The target is a YciI family protein from Microbacterium.

Target sequence: MDFLITAHDADDAIERRREHRPAHLENVRRVARGGHVRSAGAILDAEGQMVGSTLHVTFPSRRDLQAWLDSDPYTVGQVWQTVSVQEIRLANLSDPAPQ

Starting minibinder sequence: GNYSNTIEVEGDFEVEEVLELVKEKFPDLSEELIKRIKEALKEVKEEAKKNKGVLRSVRLGNEKVLIGLYYDEKSKKPVLKVRRLN

In silico complex, binder last:
């Protein structure tokens, strides 16, 4: 199942994000090595400051995704104030076969 | 995993019923944190109508609580988790 994750940092989380970022990146890399991550990145404000996260991930179930989110260093370290999860369907962008 | 520090509720819930479970399981939580948990429970209940899941971080000093609400496809029910962090 494909999910879009949108997370927004707490207003006071700048230093907590810096502190937890190495562990968070390793946690994302771990599931990326398992084939679970299609894309991941920071959401930037107008000044280029990191103020959130967006991830496009694949997991067998919503319950499996929740277990991973619950253990993420940005969850446990309360870097993320809010996290929203939407299920998505990928478009097929391959060209049609010639007739 | 963290079941000793987590309240899990399957199915529809009333905010006040969940708050009674929170007070019973975590009797040392401050009244102000309980008020913030109540507001977050209302927010996640409304947001879950639009999303496949939401999570809210609730904190006051050293007190840290996570509130998550998602739909479990296997049980076909919403699942609420209220987790106290150490």
């Amino acid at each position: 199942m494909d999910f879009l994750i949108t997370a927004h940092d707490a207003d006071d989380a700048i230093e907590r994000r810096r502190e937890h970022r190495p562990a968070h990146l390793e946690n994302v890399r771990r599931v990326a090595r398992g084939g679970h991550v299609r894309s991941a990145g920071a959401i930037l404000d107008a000044e280029g400051q990191m103020v959130g996260s967006t991830l496009h991930v694949t997991f067998p179930s919503r319950r499996d995704l929740q277990a991973w989110l619950d253990s993420d260093p940005y969850t446990v370290g309360q870097v993320w104030q809010t996290v929203s999860v939407q299920e998505i369907r990928l478009a097929n962008l391959s060209d049609p076969a010639p007739q | 995993g963290n079941y000793s520090n987590t309240i899990e509720v399957e199915g529809d819930f009333e905010v006040e019923e969940v708050l009674e479970l929170v007070k019973e399981k975590f009797p040392d939580l401050s009244e102000e944190l309980i008020k913030r948990i109540k507001e977050a429970l209302k927010e996640v209940k409304e947001e879950a109508k639009k999303n496949k899941g939401v999570l809210r971080s609730v904190r006051l000093g050293n007190e840290k609580v996570l509130i998550g609400l998602y739909y479990d496809e296997k049980s076909k029910k919403p699942v609420l988790k209220v987790r106290r962090l150490n």

All structures and binding effects described here were computed, not measured in a laboratory.

## Variant 1: positions 55 and 64

When the binder's Leu55 was changed to Tyr and Lys64 to Leu, predicted binding went down. On the binder's second strand, Leu55 had rested against target Thr75 and Val83. Tyrosine kept the backbone hydrogen bond and contact with Val83 but lost Thr75, perhaps because its ring fitted poorly. Leu64 still met target Gln78, although binder Ser57 lost its hydrogen bond to that residue and Arg59 gained one. Neither change was kept.

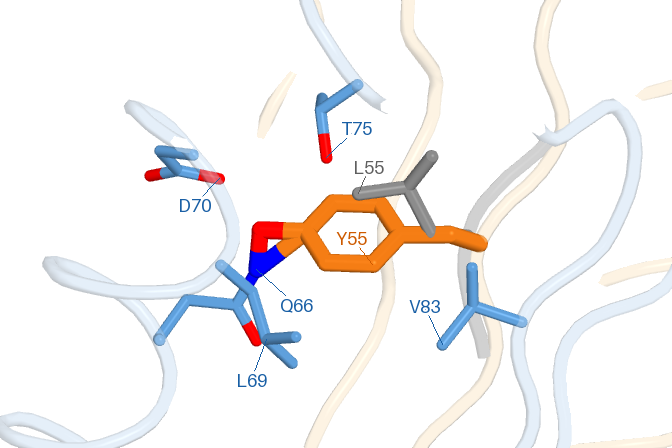
Leu55 to Tyr near Thr75 and Val83, with the old side chain gray, the new one orange and target residues blue. Only one of the repeated predictions is pictured each time, with dashes for its possible hydrogen bonds; some don't hold up in repeat predictions, and the text doesn't count them.

## Variant 2: positions 66 and 73

All told, the variant with Leu66 to Met and Glu73 to Met was predicted to bind far more weakly. Leu66, on the third strand, had touched target Thr75. Glu73, in a loop, had lain against target Met1 and hydrogen-bonded to the backbone of Arg62, a bond that methionine's side chain is poorly equipped to make. No reliable complex emerged to show which change mattered, and both were dropped.

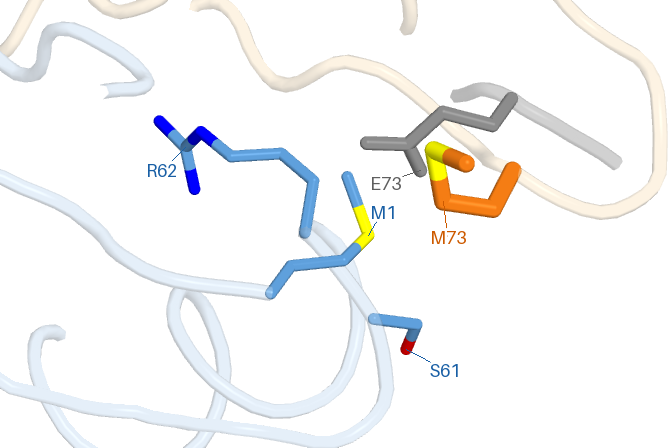
Glu73 to Met, overlaid on the earlier design's pose, near target Met1, Ser61 and Arg62.

## Variant 3: positions 52 and 83

Set against the starting design, the variant with Lys52 to Arg and Arg83 to Lys had inferior predicted binding. Arg52 preserved the lysine's contacts and added a salt bridge to target Glu87. On the fourth strand, however, the shorter Lys83 lost the arginine's hydrogen bond to the backbone of target Asp70. That loss may have outweighed the new bridge, and the pair was discarded.

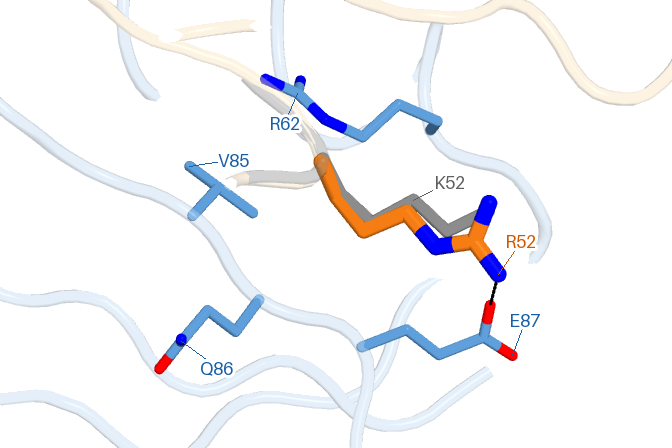
Lys52 to Arg beside target Arg62, Val85, Gln86 and Glu87.

## Variant 4: positions 57, 58, 64 and 65

With Ser57 to Glu, Val58 to Gln, Lys64 to His and Val65 to Leu, the binder was expected to hold the target far more loosely. All four original residues lay near target Gln78, the valines only grazing it. Ser57 had hydrogen-bonded to Gln78 and paired with the backbone of Gln81, so a long, charged glutamate may have disrupted a close fit. Without a dependable placement, no single change could be blamed, and none was retained.

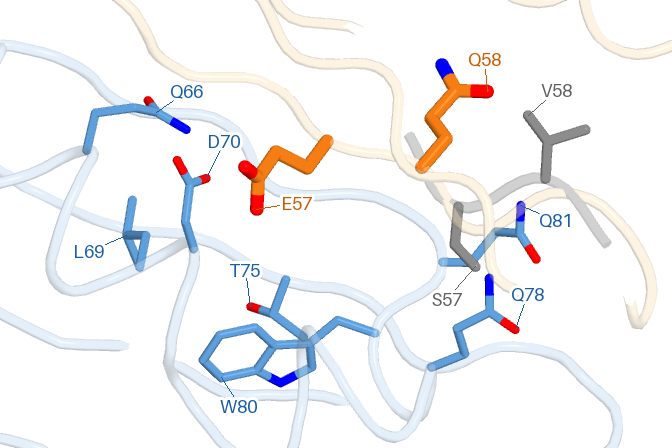
Ser57 to Glu and Val58 to Gln, overlaid on the earlier pose, near target Gln78, Trp80 and Gln81.

## Variant 5: positions 50 and 59

Predicted affinity with Lys50 to Glu and Arg59 to Glu was severely compromised. Lys50, in the second helix, had made no lasting target contact. Arg59, on the second strand, had formed a salt bridge with target Asp12 and leaned on Gln78, despite the nearby positive charge of Arg16. Charge reversal probably turned attraction to Asp12 into repulsion. The binding position became uncertain, and the starting design stayed.

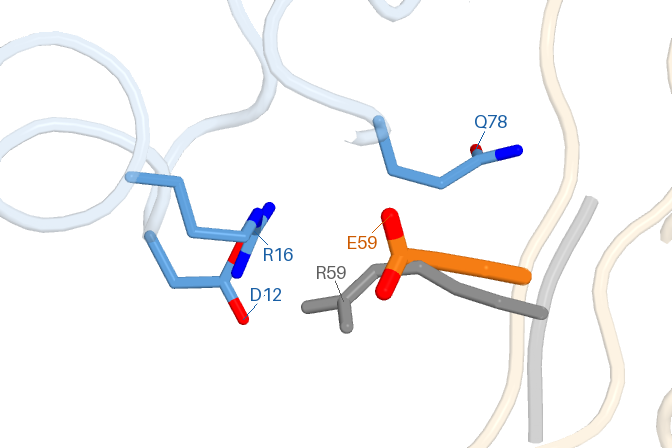
Arg59 to Glu with target Asp12, Arg16 and Gln78.

## Variant 6: position 59

When Arg59 to Glu was applied alone, predicted binding fell steeply. Again no credible complex formed, so this change was sufficient without the one at position 50. Any attraction between glutamate and target Arg16 apparently could not replace arginine's contacts with Asp12 and Gln78. Arg59 was retained.

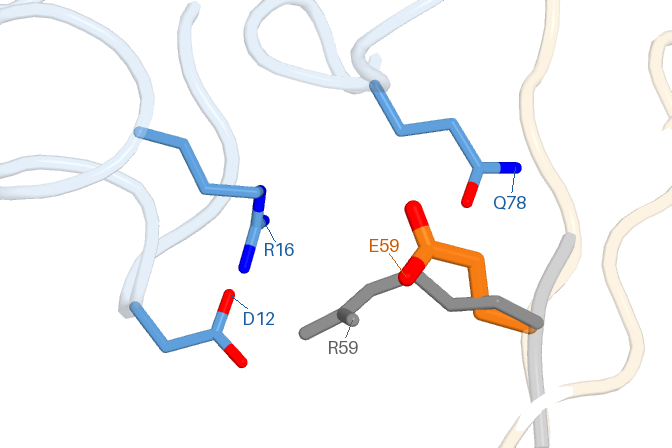
Arg59 to Glu, overlaid on the earlier pose, among target Asp12, Arg16 and Gln78.

## Variant 7: position 70

Overall, the Tyr70 to Phe variant was predicted to bind more strongly. From the third strand, tyrosine had lain against Arg62, Arg63 and Gln66 of a target helix, hydrogen-bonding to Arg63. Phenylalanine, lacking the hydroxyl, gave up that bond and settled against Gln66 and Val85. A purely nonpolar ring may have suited this surface better, although the contacts did not fully explain the gain, since binder Lys52 and Leu55 also lost interactions. This became the best design so far.

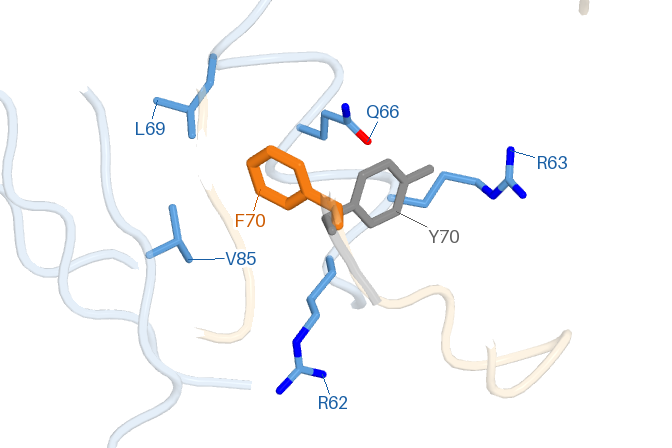
Tyr70 to Phe near target Arg62, Arg63, Gln66 and Val85.

## Variant 8: positions 53 and 70

Compared with the best design so far, the variant with Gly53 to Ile and Phe70 to Ser showed poorer computed binding. Ile53, on the second strand, kept glycine's backbone pairing with target Val85 and added side-chain contact with Arg62, Leu65 and Val85. The small Ser70 still reached Gln66 but no longer Val85, while binder Glu73 lost its hold on target Arg62 and Arg83 its bond to target Asp70. Removing the ring may have cost more than isoleucine supplied. Neither change was kept.

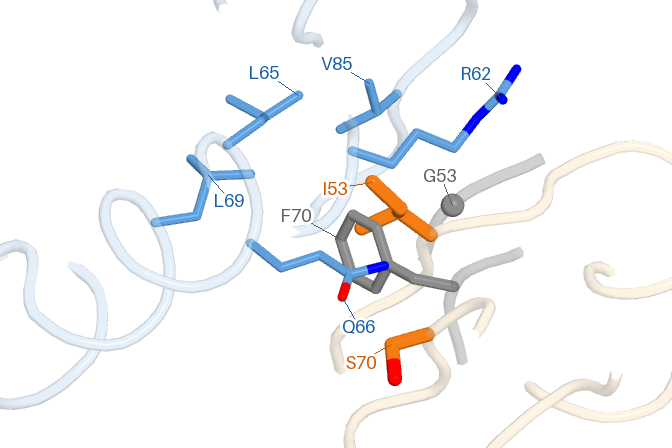
Gly53 to Ile and Phe70 to Ser near target Arg62, Leu65, Gln66 and Val85.

## Variant 9: position 53

Once Gly53 was changed to Asn, the binder was predicted to bind much more loosely. Glycine had paired with target Val85 through its backbone, whereas the variant could not be placed reliably. Isoleucine had found room here, so polarity seemed a likelier problem than size: an amide beside target Leu65 and Val85 could lose water without finding hydrogen-bond partners. Glycine stayed.

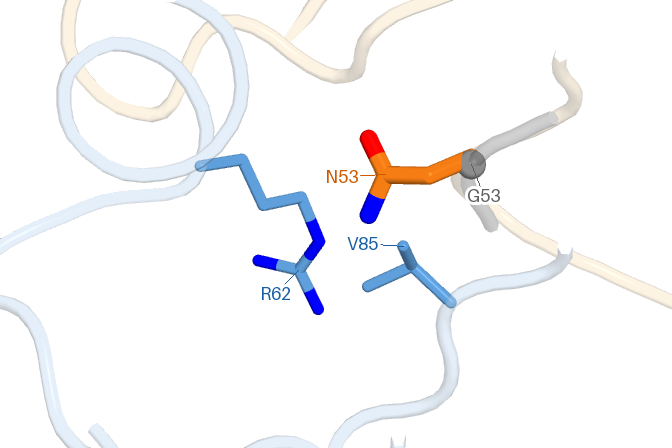
Gly53 to Asn, overlaid on the earlier pose, beside target Arg62 and Val85.

## Variant 10: positions 56 and 59

With Arg56 to Tyr and Arg59 to Ala, expected affinity was greatly reduced. Tyr56 lay against target Thr82 just as the arginine had. Ala59, however, lost the salt bridge to Asp12 and only brushed Gln78, making the shortened side chain the likelier cause. Both changes were dropped.

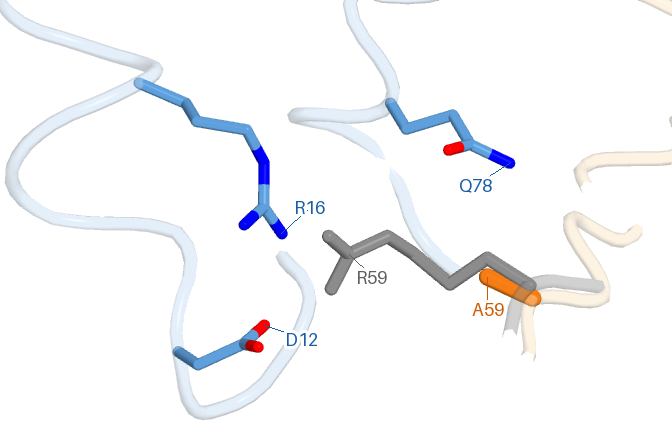
Arg59 to Ala with target Asp12, Arg16 and Gln78.

## Variant 11: position 59

When Arg59 to Ala was made by itself, predicted binding dropped sharply. No trustworthy complex remained. Alanine brings no charge to repel target Asp12, so merely removing arginine's reach and charge appeared to be enough. The change was not kept.

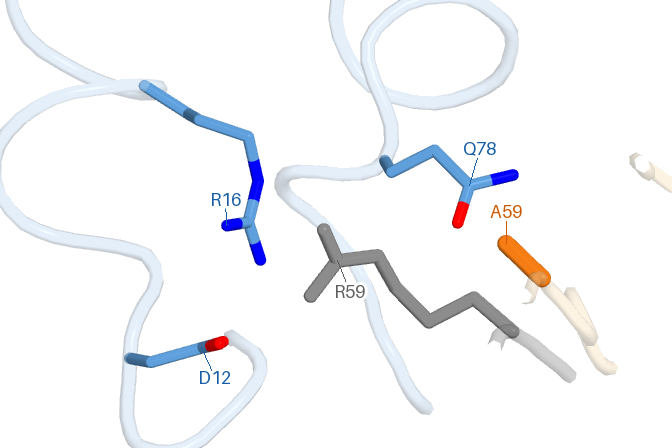
The single change Arg59 to Ala near target Asp12, Arg16 and Gln78.

## Variant 12: positions 53 and 81

On balance, the variant with Gly53 to Asp and Lys81 to Val was modelled as a far weaker binder. Lys81, on the fourth strand, only skimmed target Gln66 in the best design so far. Aspartate would have put a charge beside nonpolar Val85, echoing the asparagine result despite nearby Arg62. With no dependable complex and two changes, this remained an inference, and neither was carried forward.

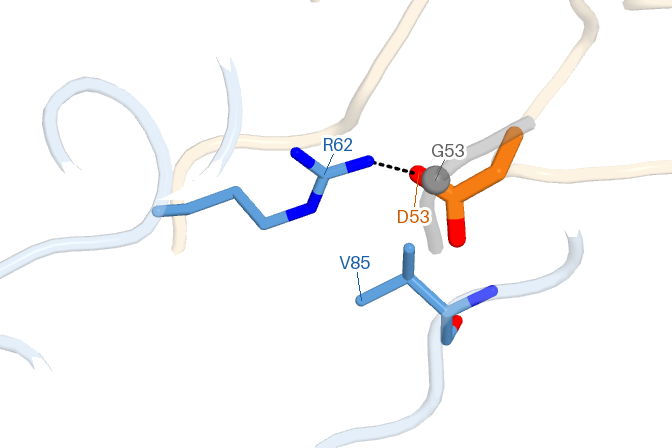
Gly53 to Asp beside target Arg62 and Val85.

## Variant 13: positions 53 and 55

Against the best design so far, the variant with Gly53 to Leu and Leu55 to Ile had superior predicted binding. Leu53 preserved the backbone pairing with target Val85 and nestled against Arg62, Leu65, Gln66 and Val85. Ile55 kept leucine's contacts with Leu69 and Val83. Filling the space between the target's helix and strand with hydrocarbon plausibly helped, though neither change was tested alone. Both were carried forward alongside Phe70.

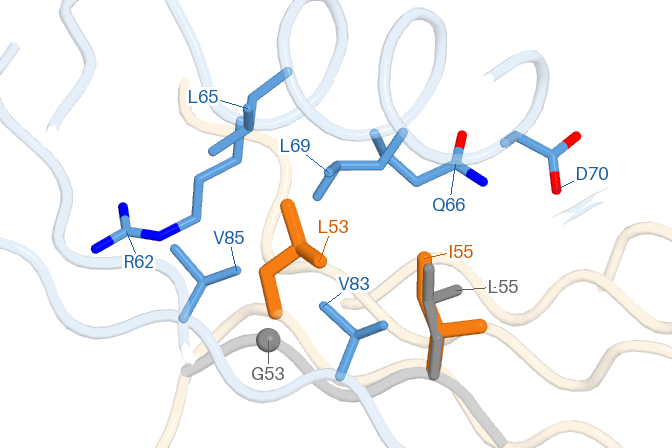
Gly53 to Leu and Leu55 to Ile near target Arg62, Leu65, Leu69, Val83 and Val85.

## Variant 14: positions 59 and 72

After Arg59 to Phe and Asp72 to Asn, the binder was expected to attach far less tightly. Phe59 retained contact with target Gln78 and reached Ala10, but offered no charge toward Asp12, although arginine's bridge was itself absent from the preceding model. On the third strand, neutral Asn72 lost aspartate's salt bridge to target Arg63. Either lost charge could have contributed, and both changes were discarded.

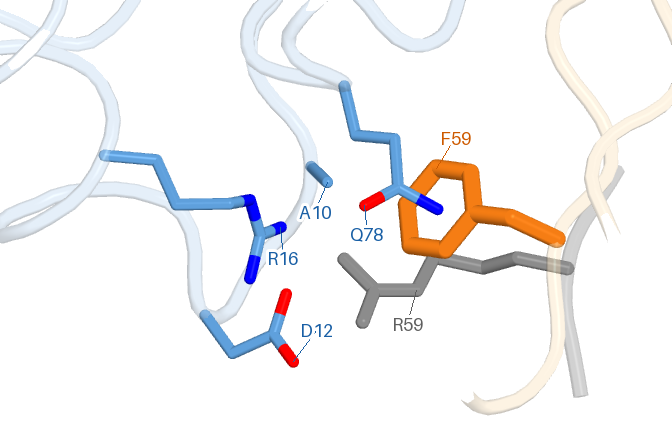
Arg59 to Phe among target Ala10, Asp12, Arg16 and Gln78.

## Variant 15: positions 51, 66, 71 and 76

Predicted affinity with Asn51 to Val, Leu66 to Val, Tyr71 to Phe and Lys76 to Gly was improved. Loop residue 51 still only grazed target Ser84 to Gln86, Val66 kept the contact with Thr75, and position 76 still had no persistent partner. Phe71 gained a hydrogen bond from its backbone to target Arg62, and binder Ser57 gained one to the backbone of target Trp80. These bonds suggested a subtly better seating, attributable to no single change. All four were kept.

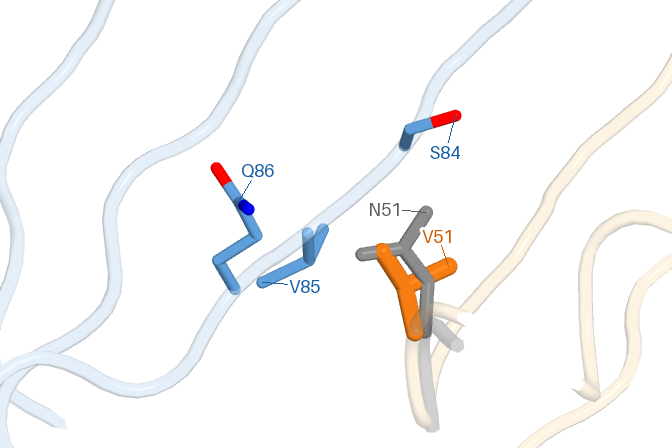
Asn51 to Val beside target Ser84, Val85 and Gln86.

## Variant 16: positions 59 and 70

When Arg59 to Thr and Phe70 to Met were applied, computed binding declined greatly. Arg59 had bridged to target Asp12, and Phe70 had covered Arg62, Arg63 and Gln66. Threonine lacks the charge and length of one, and methionine the flat ring of the other. No reliable placement emerged, and earlier results suggested that losing Arg59 could have sufficed. Neither change was kept.

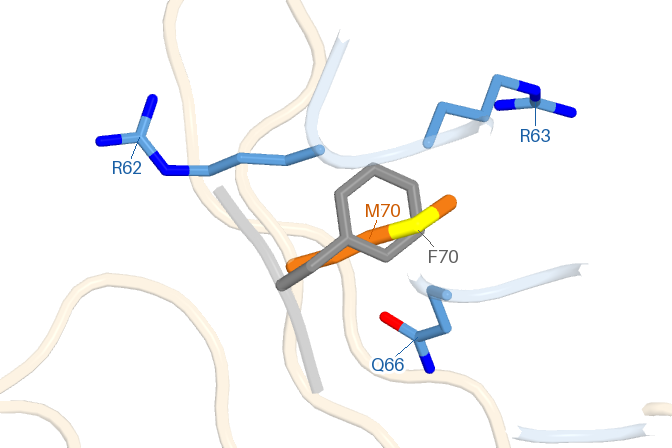
Phe70 to Met near target Arg62, Arg63 and Gln66.

## The resulting design

Variant 15 was the best overall, with a confidently modelled interface and far stronger predicted binding than the starting design. It carried Asn51 to Val, Gly53 to Leu, Leu55 to Ile, Leu66 to Val, Tyr70 to Phe, Tyr71 to Phe and Lys76 to Gly.

Final sequence: GNYSNTIEVEGDFEVEEVLELVKEKFPDLSEELIKRIKEALKEVKEEAKKVKLVIRSVRLGNEKVVIGLFFDEKSGKPVLKVRRLN

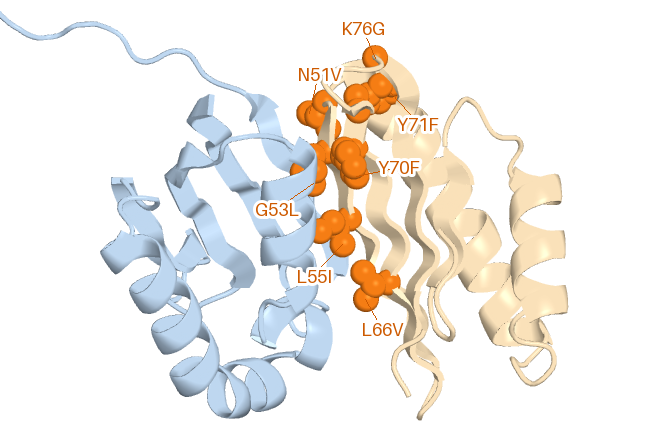
The final complex, with the target pale blue, the binder pale orange and side chains that differ from the start as orange spheres.

## What the predictions favored

The predictions favored a binder strand whose positions 53, 55 and 57 paired with the backbone of target Val85, Val83 and Gln81. Aliphatic side chains suited 53 and 55, with Leu and Ile facing target Leu65, Leu69 and the two valines. Phe70 suited the target helix around Gln66.

Around this core, the favored designs kept Arg59 toward target Asp12 and Gln78, a small polar Ser57 near Gln78, acidic Asp72 and Glu73 toward target Arg63 and Arg62, and Arg83 reaching the backbone of target Asp70. Of these, only Arg59 was tested alone, and every variant replacing it fared far worse.

The predictions argued most clearly against removing Arg59 or putting a polar side chain at 53. More tentatively, because other changes came with them, they disfavored a bulky ring at 55 and the loss of the ring at 70.